The target is a C_GCAxxG_C_C family protein from Eubacteriales.

Target sequence: MKSIEERVAEIKDKHTRGYNCAQIVLCSYAEELGIDEETLFRISEGFGAGMGGMMQTCGAVTAMFMALGLANSSGDLQACDTKPQTMKKVRELAAEFEKKNGSIVCRELKGIDTGKVLRSCDGCIEDSIRILGEYLLDD

Starting minibinder sequence: QNHSDLTPEEVIREARQAVEAFKRNPGYTEAEIFSADKELLRELKRRFKRELGNDPNIEYYVLIDEDGGYVLMVFKF

The predicted pose of the binder on its target:
Amino acid sequence: MKSIEERVAEIKDKHTRGYNCAQIVLCSYAEELGIDEETLFRISEGFGAGMGGMMQTCGAVTAMFMALGLANSSGDLQACDTKPQTMKKVRELAAEFEKKNGSIVCRELKGIDTGKVLRSCDGCIEDSIRILGEYLLDD
Amino acid sequence: QNHSDLTPEEVIREARQAVEAFKRNPGYTEAEIFSADKELLRELKRRFKRELGNDPNIEYYVLIDEDGGYVLMVFKF
């Protein structure tokens, strides 16, 4: 099992290979999530650059949300019984990211309209890996 | 993210690596080049535009970095 620091150290190499921010965050917890990395890579592919390049919600942040679903949901297709708890954790992790960085929106984080970066792309990925790791690894 | 006080030569080398990645790998869609030297980044922006063929799907920004200094952000849709 990799430490959080080892996962953070892999960010630059994965970016260079063509992973987007959502793929990096989600794939770095494949072992803990119990899902093969290729499946995580594929499902998160559309979330890069704030969802398909639209610069909406940061892909690193949406990757945290996907991970929370995998970690928290019962998967009970009949009961459908864990949605409130999953959505509560989503709000908590998003709030932690927003408290640190001032936004969860890609365009705002990049500073496109203001001229000043709130948080670099690799920084957003690192922060999400750390925030998610505190949740997943503390169990 | 940690920023380093890269020499102009190191900044140019990182920019070269990014241009090569953009040319070789269709999945490489985002680069950030950091420098204390804004004018160097503006020159590199002009160079990227020429080398990447003025592709209308590639956007370039020279922005104030979060910790001071500047970043050339190159983003491809």

All structures and binding outcomes here are computed, not measured.

What is the predicted net effect on binding when the starting design receives E32N, L63Q and I64Y? A net loss. On the binder's first strand, N32 gives up the glutamate's contacts with target S120 and C121, including a hydrogen bond to the C121 backbone. On the second, Q63 adds hydrogen bonds to the backbone of target K110 and G111, while Y64 keeps the existing backbone pairing with target G115 and V117. The new bonds apparently do not cover the cost, and the starting design remains the parent.

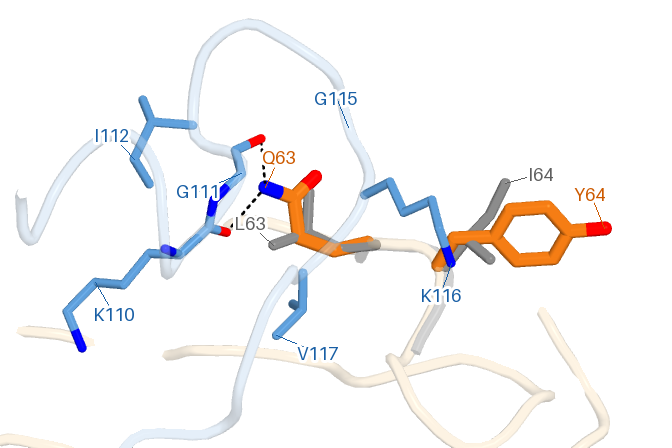
L63Q and I64Y beside target K110–I112 and G115–V117, with old side chains gray, new ones orange and target residues blue. Dashes in these pictures mark polar contacts in a single prediction; the text counts only contacts that most of the models share.

How is predicted binding affected by E32L, F34L and L63F? Negatively. L32 only grazes target S120 and cannot make the glutamate's hydrogen bond, while L34 loses a faint contact with the same serine. The larger F63 reaches target G111 and I112 as well as G115 and V117, but that extra coverage does not rescue the design.

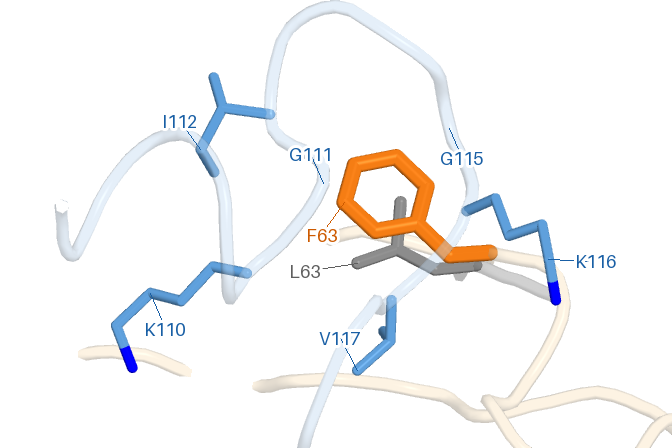
L63F with target K110–I112 and G115–V117.

Would you classify the T7S, E30R variant as affinity-enhancing, affinity-reducing or neutral in the prediction? Neutral, so the parent stays. Binder position 7 makes no lasting target contact either way. On the first strand, E30 forms a salt bridge with target K110, whereas R30 forms one with target D122 and also engages target H15. Exchanging one charge pair for another may explain the even result.

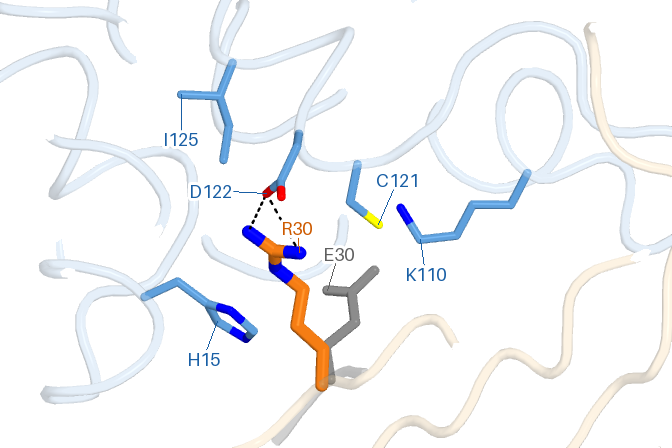
E30R with target H15, K110, C121, D122 and I125.

Do Y28F, Y61H, M73Q and F77L raise, lower or preserve predicted binding? They raise it, and this design becomes the parent. On the third strand, Q73 replaces methionine's simple contact with a hydrogen bond to the backbone of target K110, and nearby binder F75 gains contact with target I112. Elsewhere the interface thins: F28 keeps target T16 but loses H15, H61 only brushes target I112, and L77 trades target G53 for a light touch on M55. The new bond is a plausible contributor, but no mutation can be credited alone.

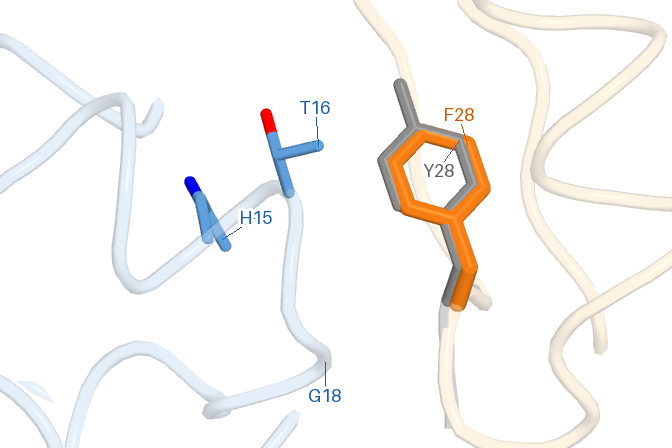
Y28F with target H15, T16 and G18.

What net effect on binding is expected from F28R, A36S, L63V and I64Y? A large loss, with no reliable placement of the binder on the target. In the parent, F28 rests on target T16, L63 and I64 line the target's G115–V117 loop, and A36 makes no lasting contact. Adding a charge at the first site while reshaping the second may disturb both, though there are no new contacts to confirm it.

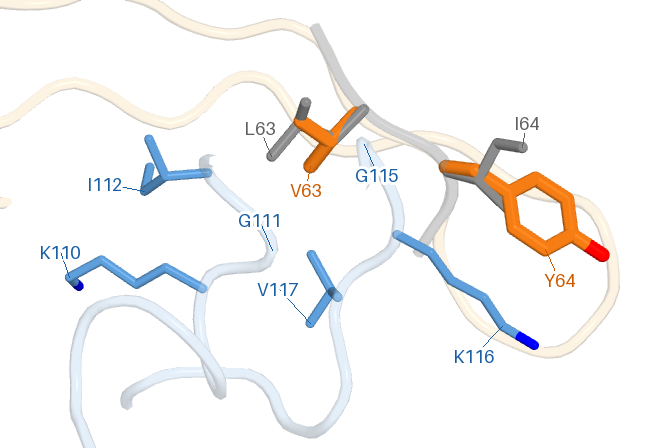
L63V and I64Y with target K110–I112 and G115–V117.

How does modelled binding respond to E30K, E32F, F34N and F75H? Very negatively, and the binder's position is again uncertain. K30 puts a positive charge where glutamate pairs with target K110, F32 cannot hydrogen-bond to target C121, and H75 makes the contact with target M55 and I112 more polar. Any of these could contribute; N34 replaces a residue that only skims the target.

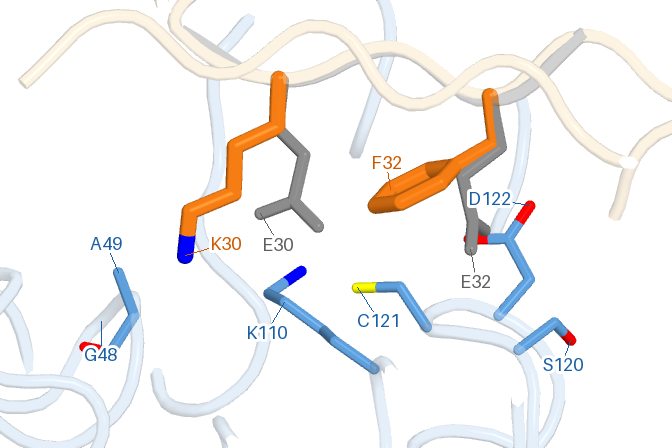
E32F and E30K laid onto the parent's pose, with target G48, A49, K110 and S120–D122.

Is the E30Q, D65E, E66V, F75L variant predicted to be affinity-enhancing, affinity-reducing or neutral? Strongly affinity-reducing. In the loop after the binder's second strand, E66 has a salt bridge with target R119 and a hydrogen bond to the S120 backbone. V66 loses both, settling against target K116–L118 instead. Q30 reduces the salt bridge with target K110 to a hydrogen bond, E65 loses a backbone bond to target K116, and L75 makes only glancing contacts. Losing both charge pairs probably matters.

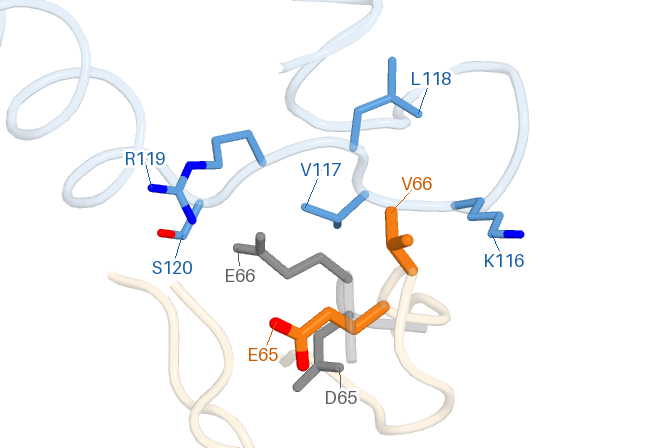
E66V and D65E with target K116–S120.

Are F28V and L63V expected to raise, lower or preserve binding? They lower it. V28 only skims target H15–G18, where the phenylalanine ring sits firmly against T16. V63 keeps target G115 but no longer reaches V117, and binder E30 loses touch with target C121. Valine is hydrophobic, but it seems too short for one or both sites.

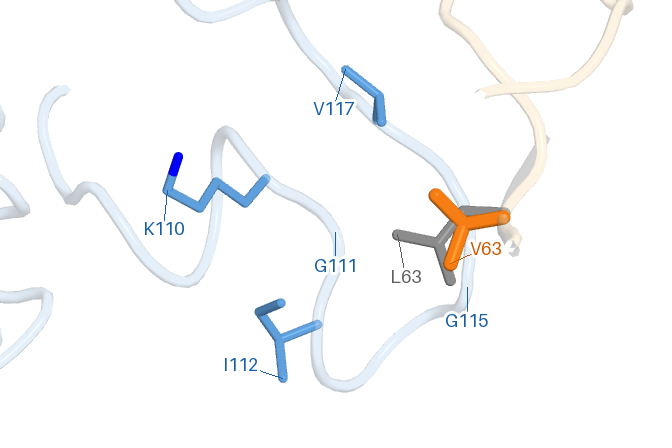
L63V with target K110–I112, G115 and V117.

What is the computed net effect on binding of giving the parent F34E, L63V and E66D? A large loss. D66 keeps the negative charge, yet lies against target V117 and loses the bonds to R119 and S120, suggesting that glutamate's extra carbon supplies necessary reach. V63 again misses target V117, and E34 finds no partner. Binder E30 and E32 also slip away from target C121 and S120, respectively.

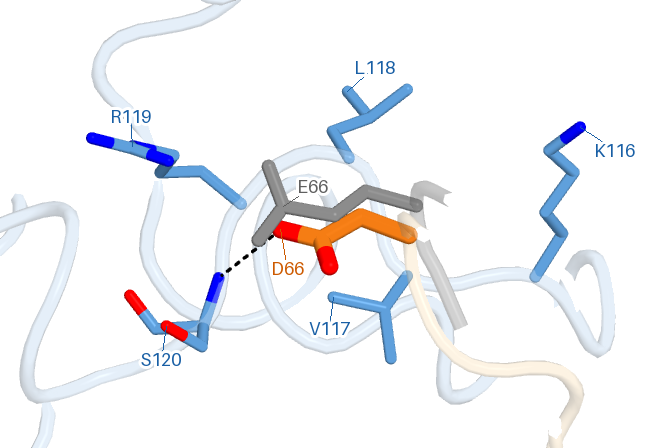
E66D with target K116–S120.

How is predicted binding affected by N25P, D65G and E66R? Negatively. Proline in the binder's loop cannot donate a hydrogen bond, and the link from N25 to the backbone of target R17 disappears. G65 loses the backbone bond to target K116. R66 finds hydrogen bonds to target K100, N101 and L118, which may soften the loss, but it brings a positive charge close to target R119.

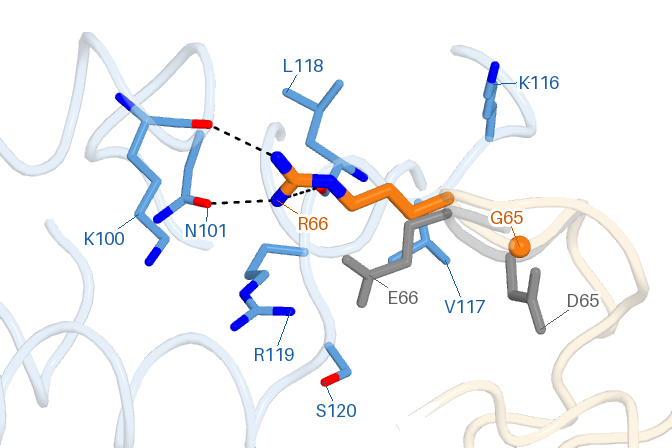
E66R and D65G with target K100, N101 and K116–S120.

Does the F28D, E32K variant count as affinity-enhancing, affinity-reducing or neutral in the model? Sharply affinity-reducing, with no dependable bound arrangement. D28 replaces the ring against target T16 with a small charged group that favors water. K32 reverses the charge beside target S120 and C121 and cannot accept a hydrogen bond with its side chain. Either could be responsible.

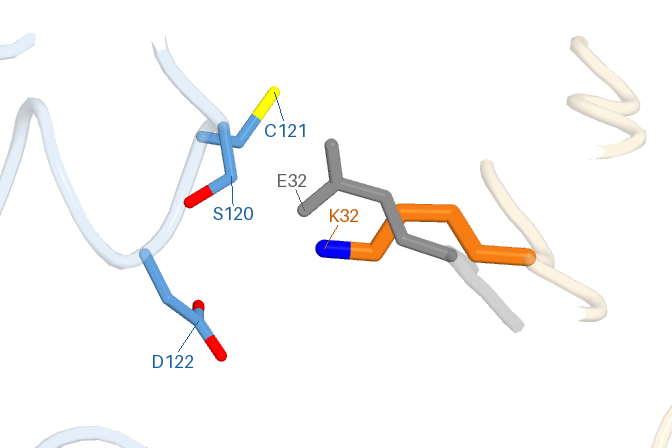
E32K with target S120, C121 and D122.

Do E30F, I64S and L77P raise, lower or preserve computed binding? They lower it. F30 still touches target K110 and C121 but cannot form a salt bridge. P77 loses a faint contact with target M55, and binder F75 loses target I112. S64 retains the backbone bonds to target G115 and V117 and the contact with K116, so the visible damage lies elsewhere.

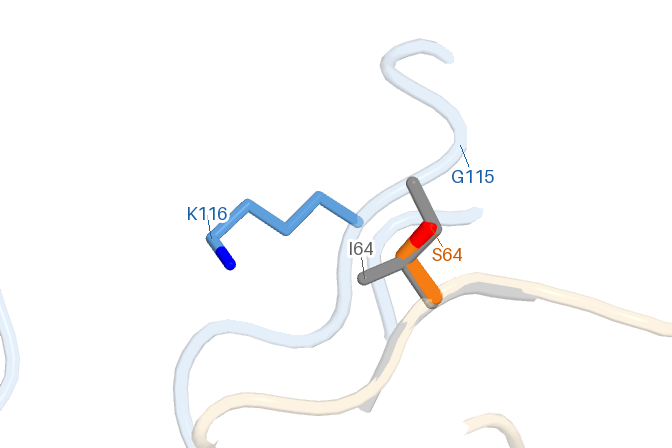
I64S with target G115 and K116.

What net effect on binding is predicted when the parent receives E30R and F75D? A net gain, making this the new parent. R30 leaves target K110 to form a salt bridge with target D122, and its backbone hydrogen-bonds to target H15. D75 gives up hydrophobic contact with target M55 and I112 and takes over the salt bridge to K110. The design with E30R and T7S, predicted neutral on an earlier parent, leaves that lysine unpaired, so the benefit plausibly comes from satisfying both target charges. One possible strain appears: binder E32 now sits near the like charge of target D122.

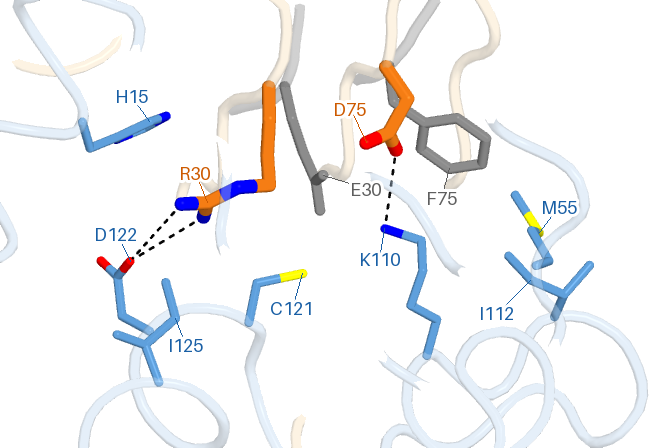
E30R and F75D with target H15, M55, K110, I112, C121, D122 and I125.

How is binding expected to change with E32K, E66N and L77E? Very negatively, and no trustworthy complex emerges. Lysine at 32 might seem suited to target D122, but binder R30 already pairs with that residue. N66 removes the charge that complements target R119, and E77 replaces a leucine now resting on target G53. The three effects cannot be separated.

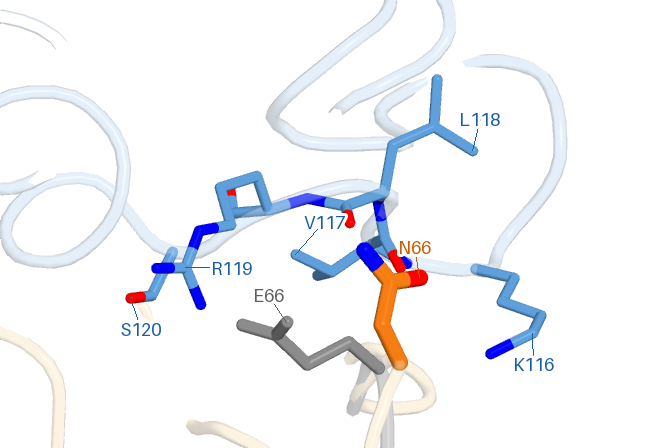
E66N laid onto the parent's pose, with target K116–S120.

Would you class the N25Y, L63H variant as affinity-enhancing, affinity-reducing or neutral by prediction? Strongly affinity-reducing; the binder cannot be placed with confidence. The small amide of N25 hydrogen-bonds to the backbone of target T16 and R17, a role a bulky tyrosine is unlikely to fill. H63 puts a polar ring where leucine fits against target G115 and V117.

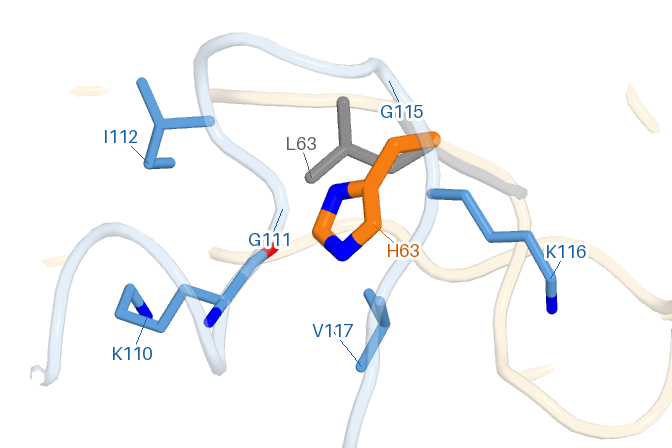
L63H laid onto the parent's pose, with target K110–I112 and G115–V117.

Do E32D, F34Y and I64V raise, lower or preserve modelled binding? They raise it, and the design becomes the parent. The shorter D32 loses the hydrogen bond to target C121 and only brushes it, but no longer crowds the negative charge of target D122. Y34 skims target S120 as before, and V64 keeps all of isoleucine's contacts. Relief of repulsion is a reasonable guess, though no design tests E32D alone.

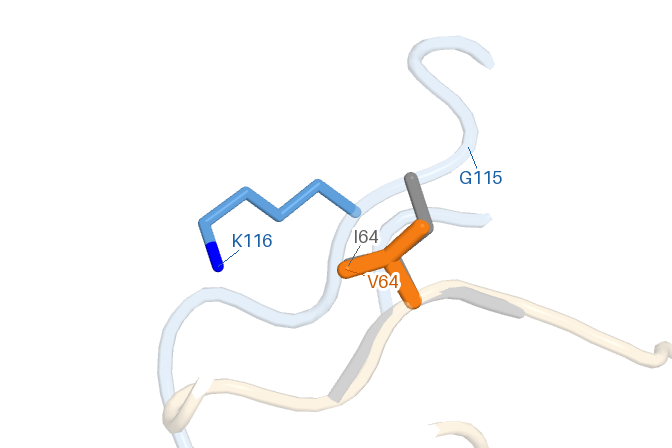
I64V with target G115 and K116.

What is the predicted net effect on binding of Y34S, E59D, E66G and D75Q? A large loss. G66 has no side chain to offer target R119 or S120, and Q75 holds target K110 with a hydrogen bond in place of a salt bridge. S34 and D59 shed light contacts, while binder D65 loses its bond to target K116 and binder L77 leaves target G53. Removing two salt bridges is the likeliest cause.

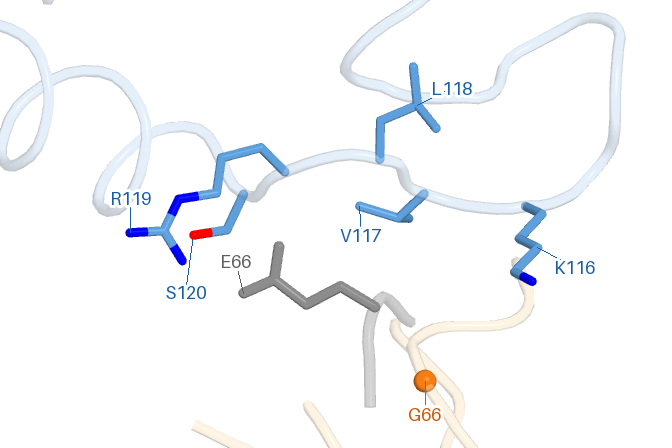
E66G with target K116–S120.

How is computed binding affected by N25Y, F28Y, H61I and V64H? Very negatively, with no credible docked structure. Y25 again replaces the amide bonded to target T16 and R17, I61 alters the contact with target I112, and H64 adds a ring beside target K116. Y28 merely restores the starting residue. N25Y is a suspect because both designs carrying it lose their placement, but it never appears alone.

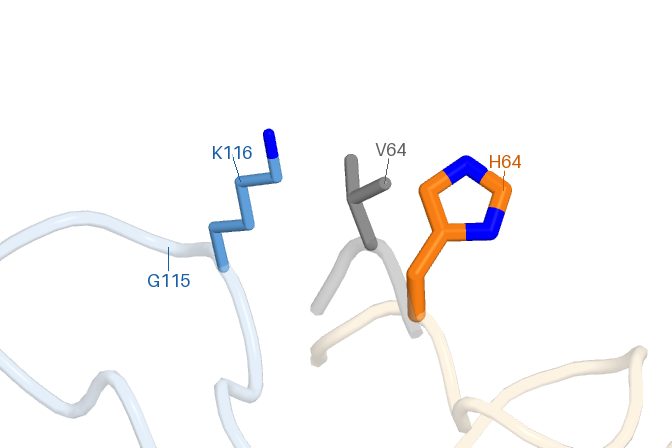
V64H with target G115 and K116.

Is the F28M, Y34H, L63V, V64E variant expected to be affinity-enhancing, affinity-reducing or neutral? Strongly affinity-reducing. E64 keeps the backbone pairing and adds a salt bridge with target K116. However, M28 loses the ring's contacts with target H15 and T16, V63 once more falls short of target V117, and H34 leaves target S120. The new charge pair apparently cannot offset the poorer fit.

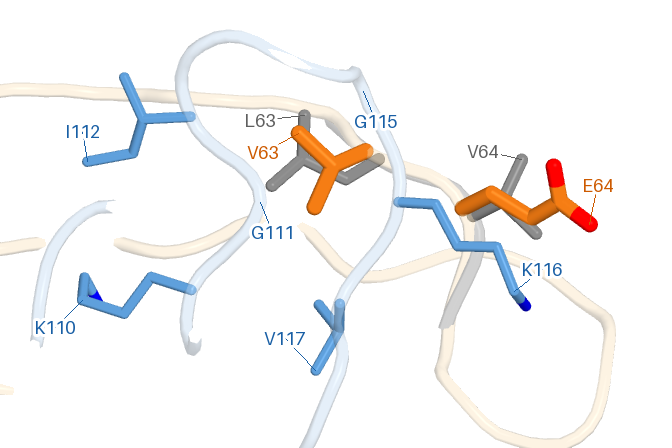
V64E and L63V with target K110–I112 and G115–V117.

The best design overall is the last parent, which carries Y28F, E30R, E32D, F34Y, Y61H, I64V, M73Q, F75D and F77L. It is predicted to bind far better than the starting design, with a confidently modelled interface.

Final sequence: QNHSDLTPEEVIREARQAVEAFKRNPGFTRADIYSADKELLRELKRRFKRELGNDPNIEYHVLVDEDGGYVLQVDKL

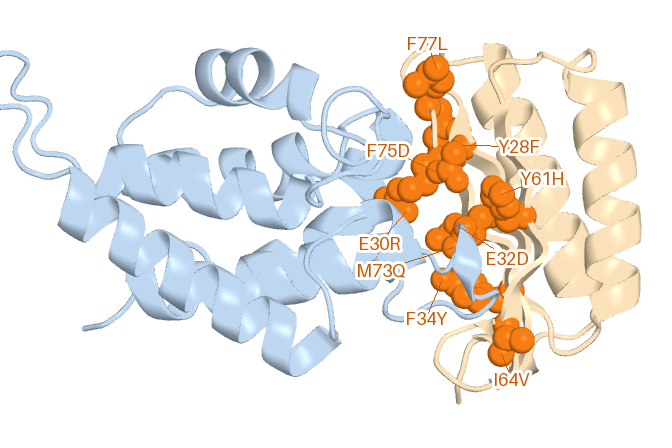
The whole final complex, with the target pale blue, the binder pale orange and side chains that differ from the start as orange spheres.

Because mutations always come in groups, the preferences at individual positions are inferences. The predictions favor a binder whose second strand runs along target G115–V117, with backbone hydrogen bonds from positions 64 and 65. Several side chains preserve the pairing at 64, and valine appears in the best design. Position 63 favors leucine, since every design with a shorter, aromatic or polar replacement fares worse.

Around that strand, the predictions favor three charge pairs: binder E66 with target R119, binder D75 with target K110, and binder R30 with target D122. Binder N25 supplies a small amide for the backbone of target T16 and R17, F28 an aromatic ring against target H15 and T16, and Q73 a hydrogen bond to the target K110 backbone. Binder H61 and L77 add contacts with target I112 and G53.

The predictions argue against shortening, neutralizing or reversing the glutamate at 66, putting proline or tyrosine at 25, removing the ring at 28, or leaving target K110 without an acidic partner. Once R30 is present, they favor the short aspartate at 32 over glutamate or lysine.